The starting design was a 66-residue helical minibinder set against a histidine kinase from a Verrucomicrobiota bacterium, whose sequence here may represent a single domain. Its first and third helices lay across a target helix and the neighboring loops. All structures and outcomes below reflect computed views of the interface, and none was measured in a laboratory.

Target sequence: MVRPGTLGQRILVVDDEPLVCDSVRRMLAQDGHQVETAGSGKAGLDLFGKAKFDLIILDYEMPGMNGDALAAAIKTLDPLQPIVMIAANPEALASSGNPLVGVDLVISKPFDFQELRAAVSRLVRQ

Starting binder sequence: MTLKEIVRRFLRRFRRRRRRIRRRFYRRYEELFEEFLDDDDDDISDEELAAFFKVFQELQLAVQAA

A model of the two together, with the target as the first chain:
């Protein structure tokens, strides 16, 4: 059910760990957001092709397709898509010279829901 | 699939790898998981979910490092 007059957003969460997907979905739903989840980079890209999302939240450490490759693919299709990446060691990513150009904000693990909520507020319009 | 079923599946994977993880580290989290799994009601408060999610991430990182 859509909450009239709230900051409800449509959010895609991509993480190969079902517990992360379910936990993040539950908490963001309490803020009025509509959350869809994908368990792989390929599934995430398929969902991106079928619907519009105000924000995409990606886990970096995924088997097969890492989050940076997924972010790059999404930004090729829509350069303005807001993307948050979650990573265990974002400093190592930055120092490796890997571009996080397709990523608008990086959150380090472990994170709490206040950090996630702040990231959502920062990147979605309004 | 219920959240409790997801947690049970994670714990099975975690148990297979636990010989690389300090017993003290595992015991600290097992208490929280047992309390969570013993509840017959699948209703979870915001505080319980937040505490569980924090612990889960710490376990996930420990498994990756091992």
């Amino acid at each position: 059910m859509v909450r009239p007059g709230t900051l409800g957003q449509r959010i895609l969460v991509v993480d190969d760990e079902p517990l992360v997907c379910d936990s993040v979905r539950r908490m963001l739903a309490q803020d009025g957001h509509q959350v869809e989840t994908a368990g792989s980079g390929k599934a995430g890209l398929d969902l991106f092709g079928k619907a519009k999302f105000d924000l995409i939240i990606l886990d970096y450490e995924m088997p097969g397709m890492n989050g940076d490759a997924l972010a790059a693919a999404i930004k090729t299709l829509d350069p303005l898509q807001p993307i948050v990446m979650i990573a265990a060691n974002p400093e190592a990513l930055a120092s490796s010279g890997n571009p996080l150009v397709g990523v608008d904000l990086v959150i380090s693990k472990p994170f709490d829901f206040q950090e996630l909520r702040a990231a959502v507020s920062r990147l979605v319009r309004q | 699939m219920t959240l409790k079923e997801i947690v049970r599946r994670f714990l099975r994977r975690f148990r297979r790898r636990r010989r690389r993880i300090r017993r003290r580290f595992y015991r600290r989290y097992e208490e929280l998981f047992e309390e969570f799994l013993d509840d017959d009601d699948d209703d979870i408060s915001d505080e319980e979910l937040a505490a569980f999610f924090k612990v889960f991430q710490e376990l996930q990182l420990a498994v990756q490092a091992a």

From helix 1, binder L3, I6 and V7 gathered around target L19, while R13 formed a salt bridge with target E17. From helix 3, binder L49, A50, F52, F53 and F56 covered a largely nonpolar surface that included target L19, V20, M27, F111 and F113. Binder D46 hydrogen-bonded to target Q30, and binder Q57 to the backbone of target F111. Each step made one edit to the baseline, the best design up to that point.

Step 1, F53W, was predicted to be harmless. Tryptophan kept the phenylalanine's contacts with target V20, S23, F111 and F113 and added a hydrogen bond to the F111 backbone. Elsewhere, new contacts included a salt bridge from binder D46 to target R26. The site evidently had room for a larger ring, but the additions brought no net benefit, and the edit was not kept.

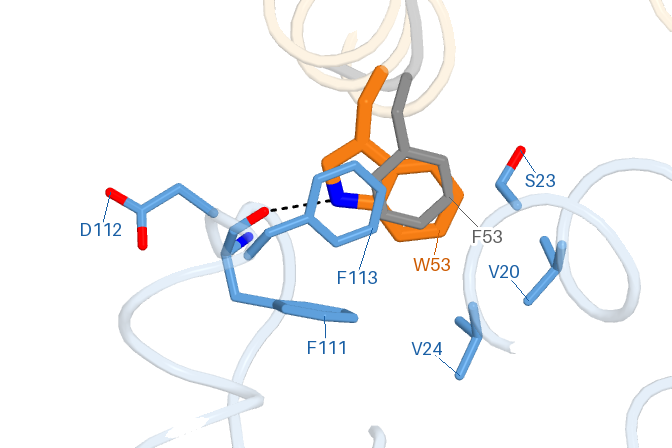
F53W near target V20, S23, F111 and F113, with the old side chain in gray, the new one in orange and target residues in blue. Here and below, any dashes link polar atoms that lie close in one sampled model; a bond that most other predictions lack is treated as absent in the text.

In step 2, F53I was predicted to destabilize the complex. The aromatic ring had reached both the target helix and the F111 region, whereas the isoleucine variant could not be placed reliably. A shorter, branched side chain may have spanned that gap poorly in this version of the binder.

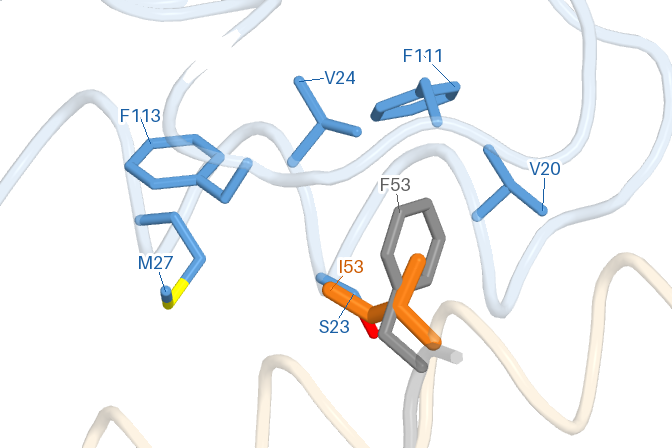
F53I beside target V20, S23, F111 and F113.

I44V, in step 3, made no appreciable difference to the prediction. Both side chains only grazed target R26 from a binder loop, so removing a methyl group probably cost little. The starting design remained the baseline.

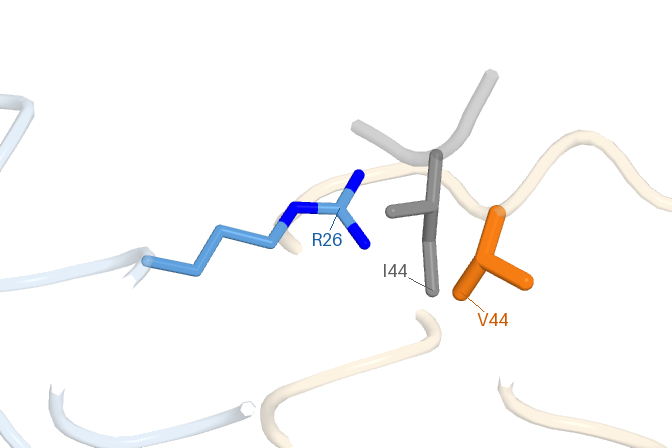
I44V and target R26.

With F56A in step 4, the design was expected to be a much stronger binder. The phenylalanine had lain against target E17, L19 and V20, and alanine retained only L19. Other binder residues adjusted: F10 reached target E17, L49 reached F113, and F53 exchanged V20 for D112. The bulky ring may have kept the helices from settling against the target. F56A entered the baseline.

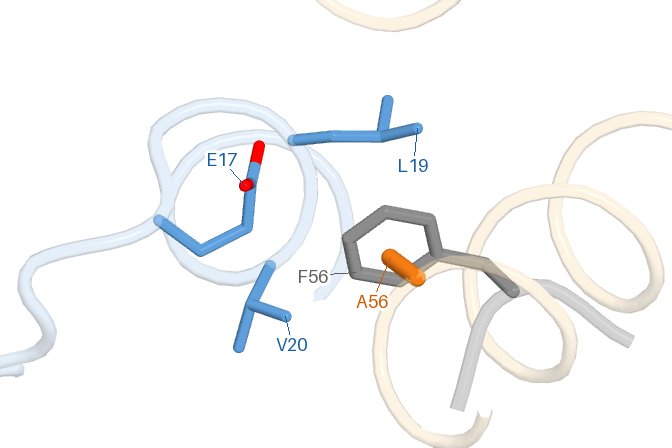
F56A with target E17, L19 and V20.

Step 5, Q60L, was predicted to be harmful. In the new baseline, binder Q60 hydrogen-bonded to target D15 and K109 and rested against E17. Leucine kept only the E17 contact, and binder F52 and Q64 lost touch with target L19 and E61, respectively. An amide can both donate and accept hydrogen bonds, which likely suited this charged patch better than a hydrocarbon did.

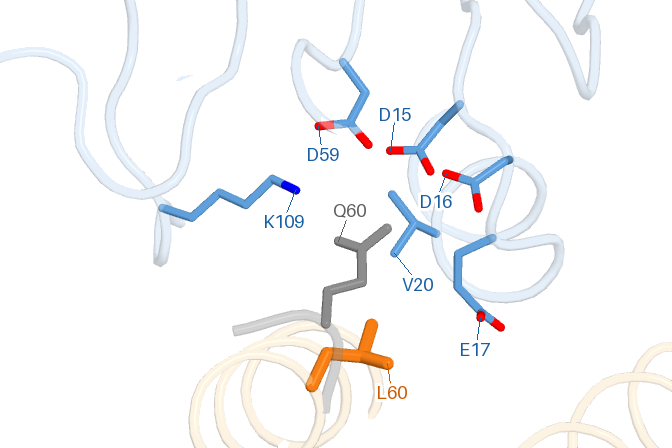
Q60L among target D15, E17 and K109.

In step 6, E5D was predicted to stabilize the complex greatly. Neither acid made a persistent contact with the target from this helix 1 position, so the contacts did not explain the gain. The edit was carried forward alongside F56A.

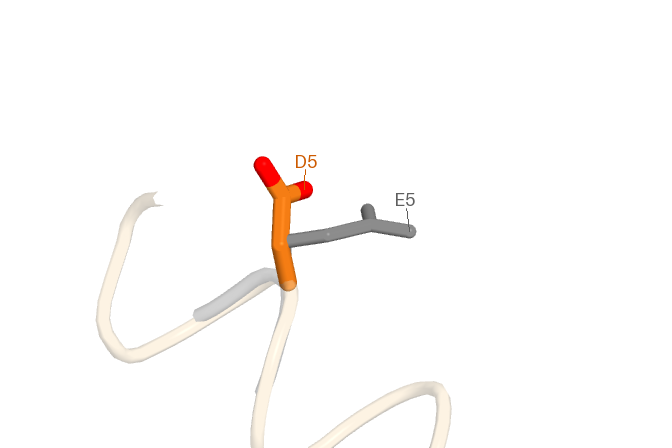
E5D, with no target residue near enough to be drawn.

L3F, in step 7, was expected to give a much weaker binder. Leucine had touched target R26, and phenylalanine extended to L19 and D22 as well, but the hydrogen bond from binder Q60 to target K109 disappeared. Fitting the ring near the start of helix 1 may have shifted the binder at the expense of that distant bond.

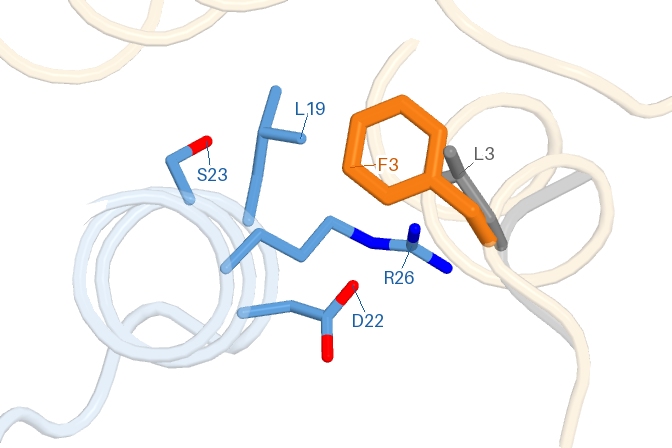
L3F next to target L19, D22 and R26.

Step 8 introduced E58I, which was predicted to be helpful. Glutamate had only brushed target P110, while isoleucine sat firmly against it. Proline's ring is nonpolar, so a hydrophobic neighbor was plausibly the better match. E58I joined F56A and E5D in the baseline.

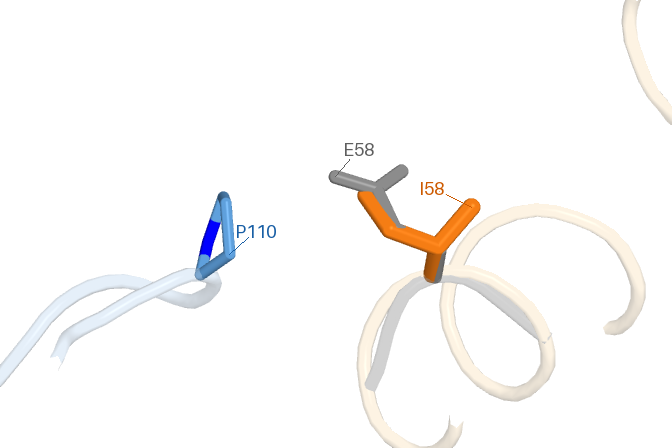
E58I and target P110.

In step 9, I6K was predicted to be very harmful. Isoleucine had covered target P18, L19 and D22. Lysine formed a salt bridge with D22 but gave up the other two residues, and binder Q60 again lost its bond to target K109. An exposed ion pair was apparently poor compensation for nonpolar contact.

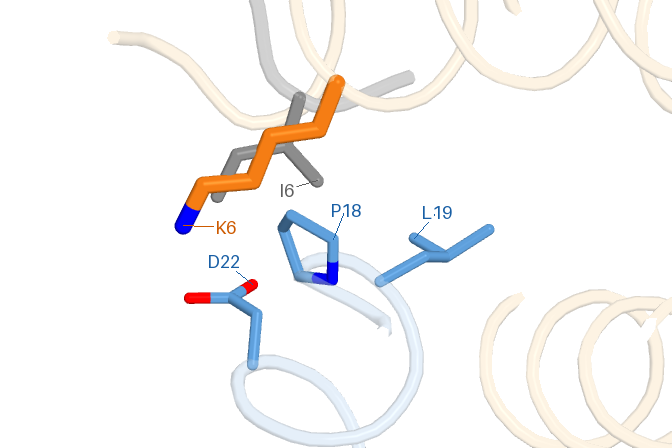
I6K beside target P18, L19 and D22.

F53L, in step 10, left the expected binding strength about the same. By then, binder F53 contacted target S23, V24, F111, D112 and F113. Leucine kept S23, F111 and F113 and touched V20 in place of V24 and D112, suggesting that aromaticity was not essential. The baseline retained phenylalanine.

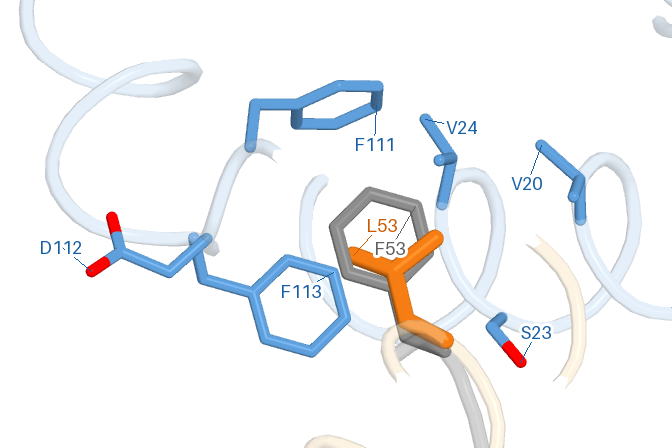
F53L with target V20, S23, V24, F111 and F113.

Step 11, F53A, was expected to yield a weaker binder. Of the target residues that the ring had reached, alanine touched only F113. A methyl group probably left too much of this hydrophobic site unfilled.

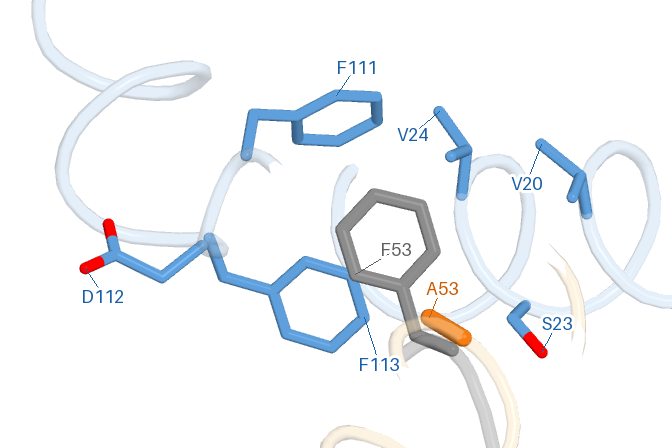
F53A with target S23, V24, F111 and F113.

When F53I was tried again in step 12, it was predicted to be harmless. Isoleucine preserved the contacts with target S23, V24, F111 and F113, losing only D112, and binder Q57 gained a contact with target K109. The contrast with step 2 suggested that the intervening edits had made the interface more tolerant, although which one did so was not isolated. With no gain, the edit was set aside.

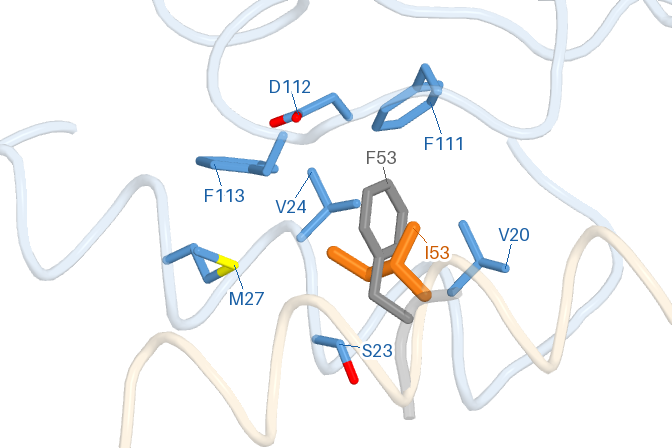
F53I in the later baseline, near target S23, V24, F111 and F113.

In step 13, Q57N was predicted to destabilize the complex severely. Glutamine had lain along target P110 and F111 and hydrogen-bonded to the F111 backbone, but the variant had no dependable binding arrangement. Asparagine carries the same amide on a shorter arm, which may have fallen short of that backbone.

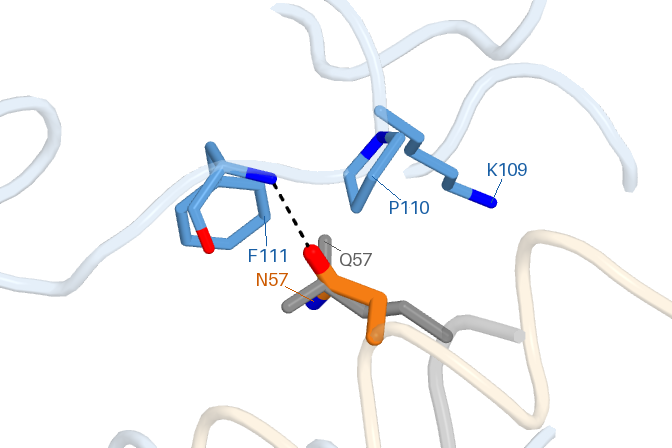
Q57N near target K109, P110 and F111.

Step 14 repeated Q60L on the updated baseline, where it was predicted to be very harmful. The hydrogen bonds to target D15 and K109 vanished as before, along with the contacts of binder F52 and Q64. A new contact between binder K54 and target P110 did not offset these losses, reinforcing the case for a polar residue at position 60.

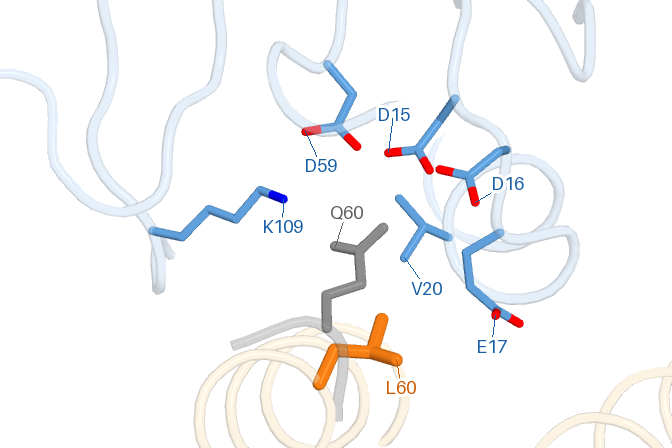
Q60L in the later baseline, among target D15, E17 and K109.

Q57Y, in step 15, was expected to make a far weaker binder. No reliable placement emerged to replace glutamine's fit against target P110 and F111. Since both a shorter amide and a large polar ring fared badly, the position likely depended on glutamine's particular reach and hydrogen-bonding geometry.

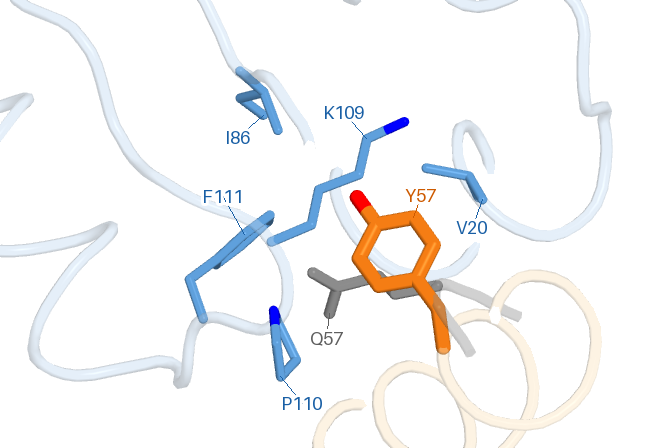
Q57Y beside target K109, P110 and F111.

In step 16, L3H was predicted to be strongly destabilizing. Leucine had rested against target R26, whereas the histidine variant's position on the target was uncertain. Together with L3F, this hinted that a flat ring, whether polar or not, suited the site less well than an aliphatic side chain.

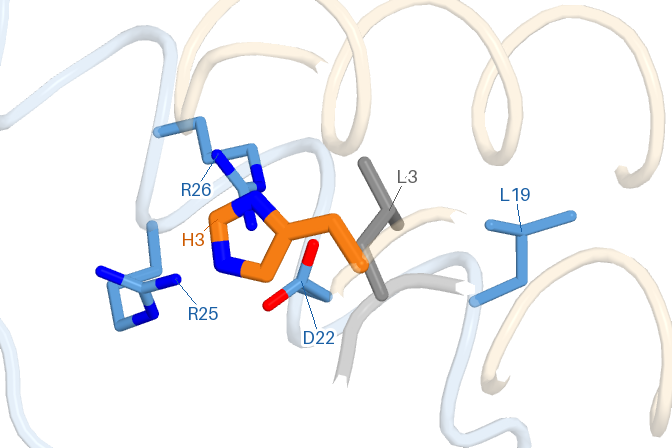
L3H laid onto the earlier design's pose, near target L19, D22 and R26.

Step 17, F10L, was predicted to do substantial harm. Phenylalanine had spanned target E17 and L19, but leucine reached only L19. Binder L3 and I6 lost target R26 and D22, respectively, and binder Q60 lost its bond to K109, despite new contacts from I44 and F53. The ring may have helped hold helix 1 in place.

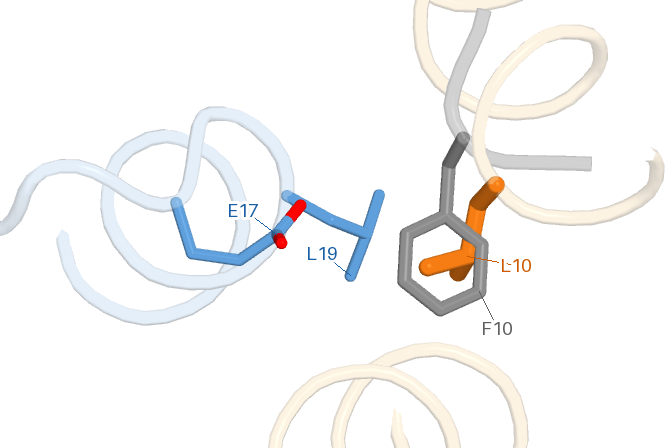
F10L with target E17 and L19.

In step 18, F53K was expected to produce a much weaker binder. The ring had nestled among target V24, F111 and F113, and the lysine variant could not be positioned with confidence. Burying a charge was probably costly in a site that had accepted only sizable hydrophobic residues.

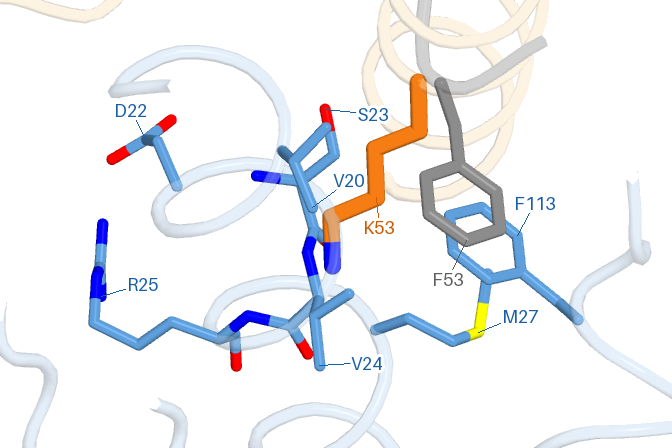
F53K laid onto the earlier design's pose, near target V20, S23, V24 and F113.

The best design overall carried F56A, E5D and E58I. Its interface was modelled with confidence, and it was expected to be a much stronger binder than the starting design.

Final binder sequence: MTLKDIVRRFLRRFRRRRRRIRRRFYRRYEELFEEFLDDDDDDISDEELAAFFKVAQILQLAVQAA

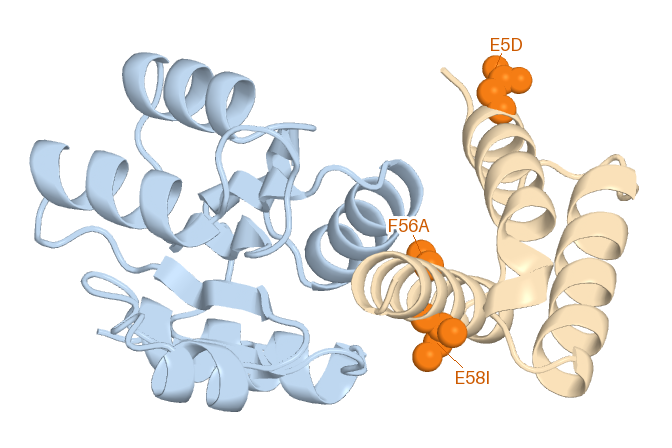
The final complex, with the target in pale blue, the binder in pale orange and the side chains that differ from the start as orange spheres.

The predictions favored a hydrophobic center with precisely placed polar groups beside it. Binder position 53 needed a sizable nonpolar side chain facing target F111 and F113: phenylalanine, tryptophan and leucine served, as did isoleucine in the later baseline. Around target L19, the preferred arrangement was isoleucine at binder position 6, phenylalanine at 10 and a small alanine at 56, with leucine at 3 against target R26. Isoleucine at binder position 58 suited target P110, and aspartate at 5 was favored for reasons the contacts did not reveal.

The polar anchors were binder Q57, bonded to the backbone of target F111, and binder Q60, bonded to target D15 and K109. Binder R13 and D46 kept their partners, target E17 and Q30, but were not tested. The predictions argued against replacing either anchoring glutamine, placing lysine at binder position 6 or 53, shrinking 10 to leucine or 53 to alanine, and putting an aromatic ring at 3 or 56.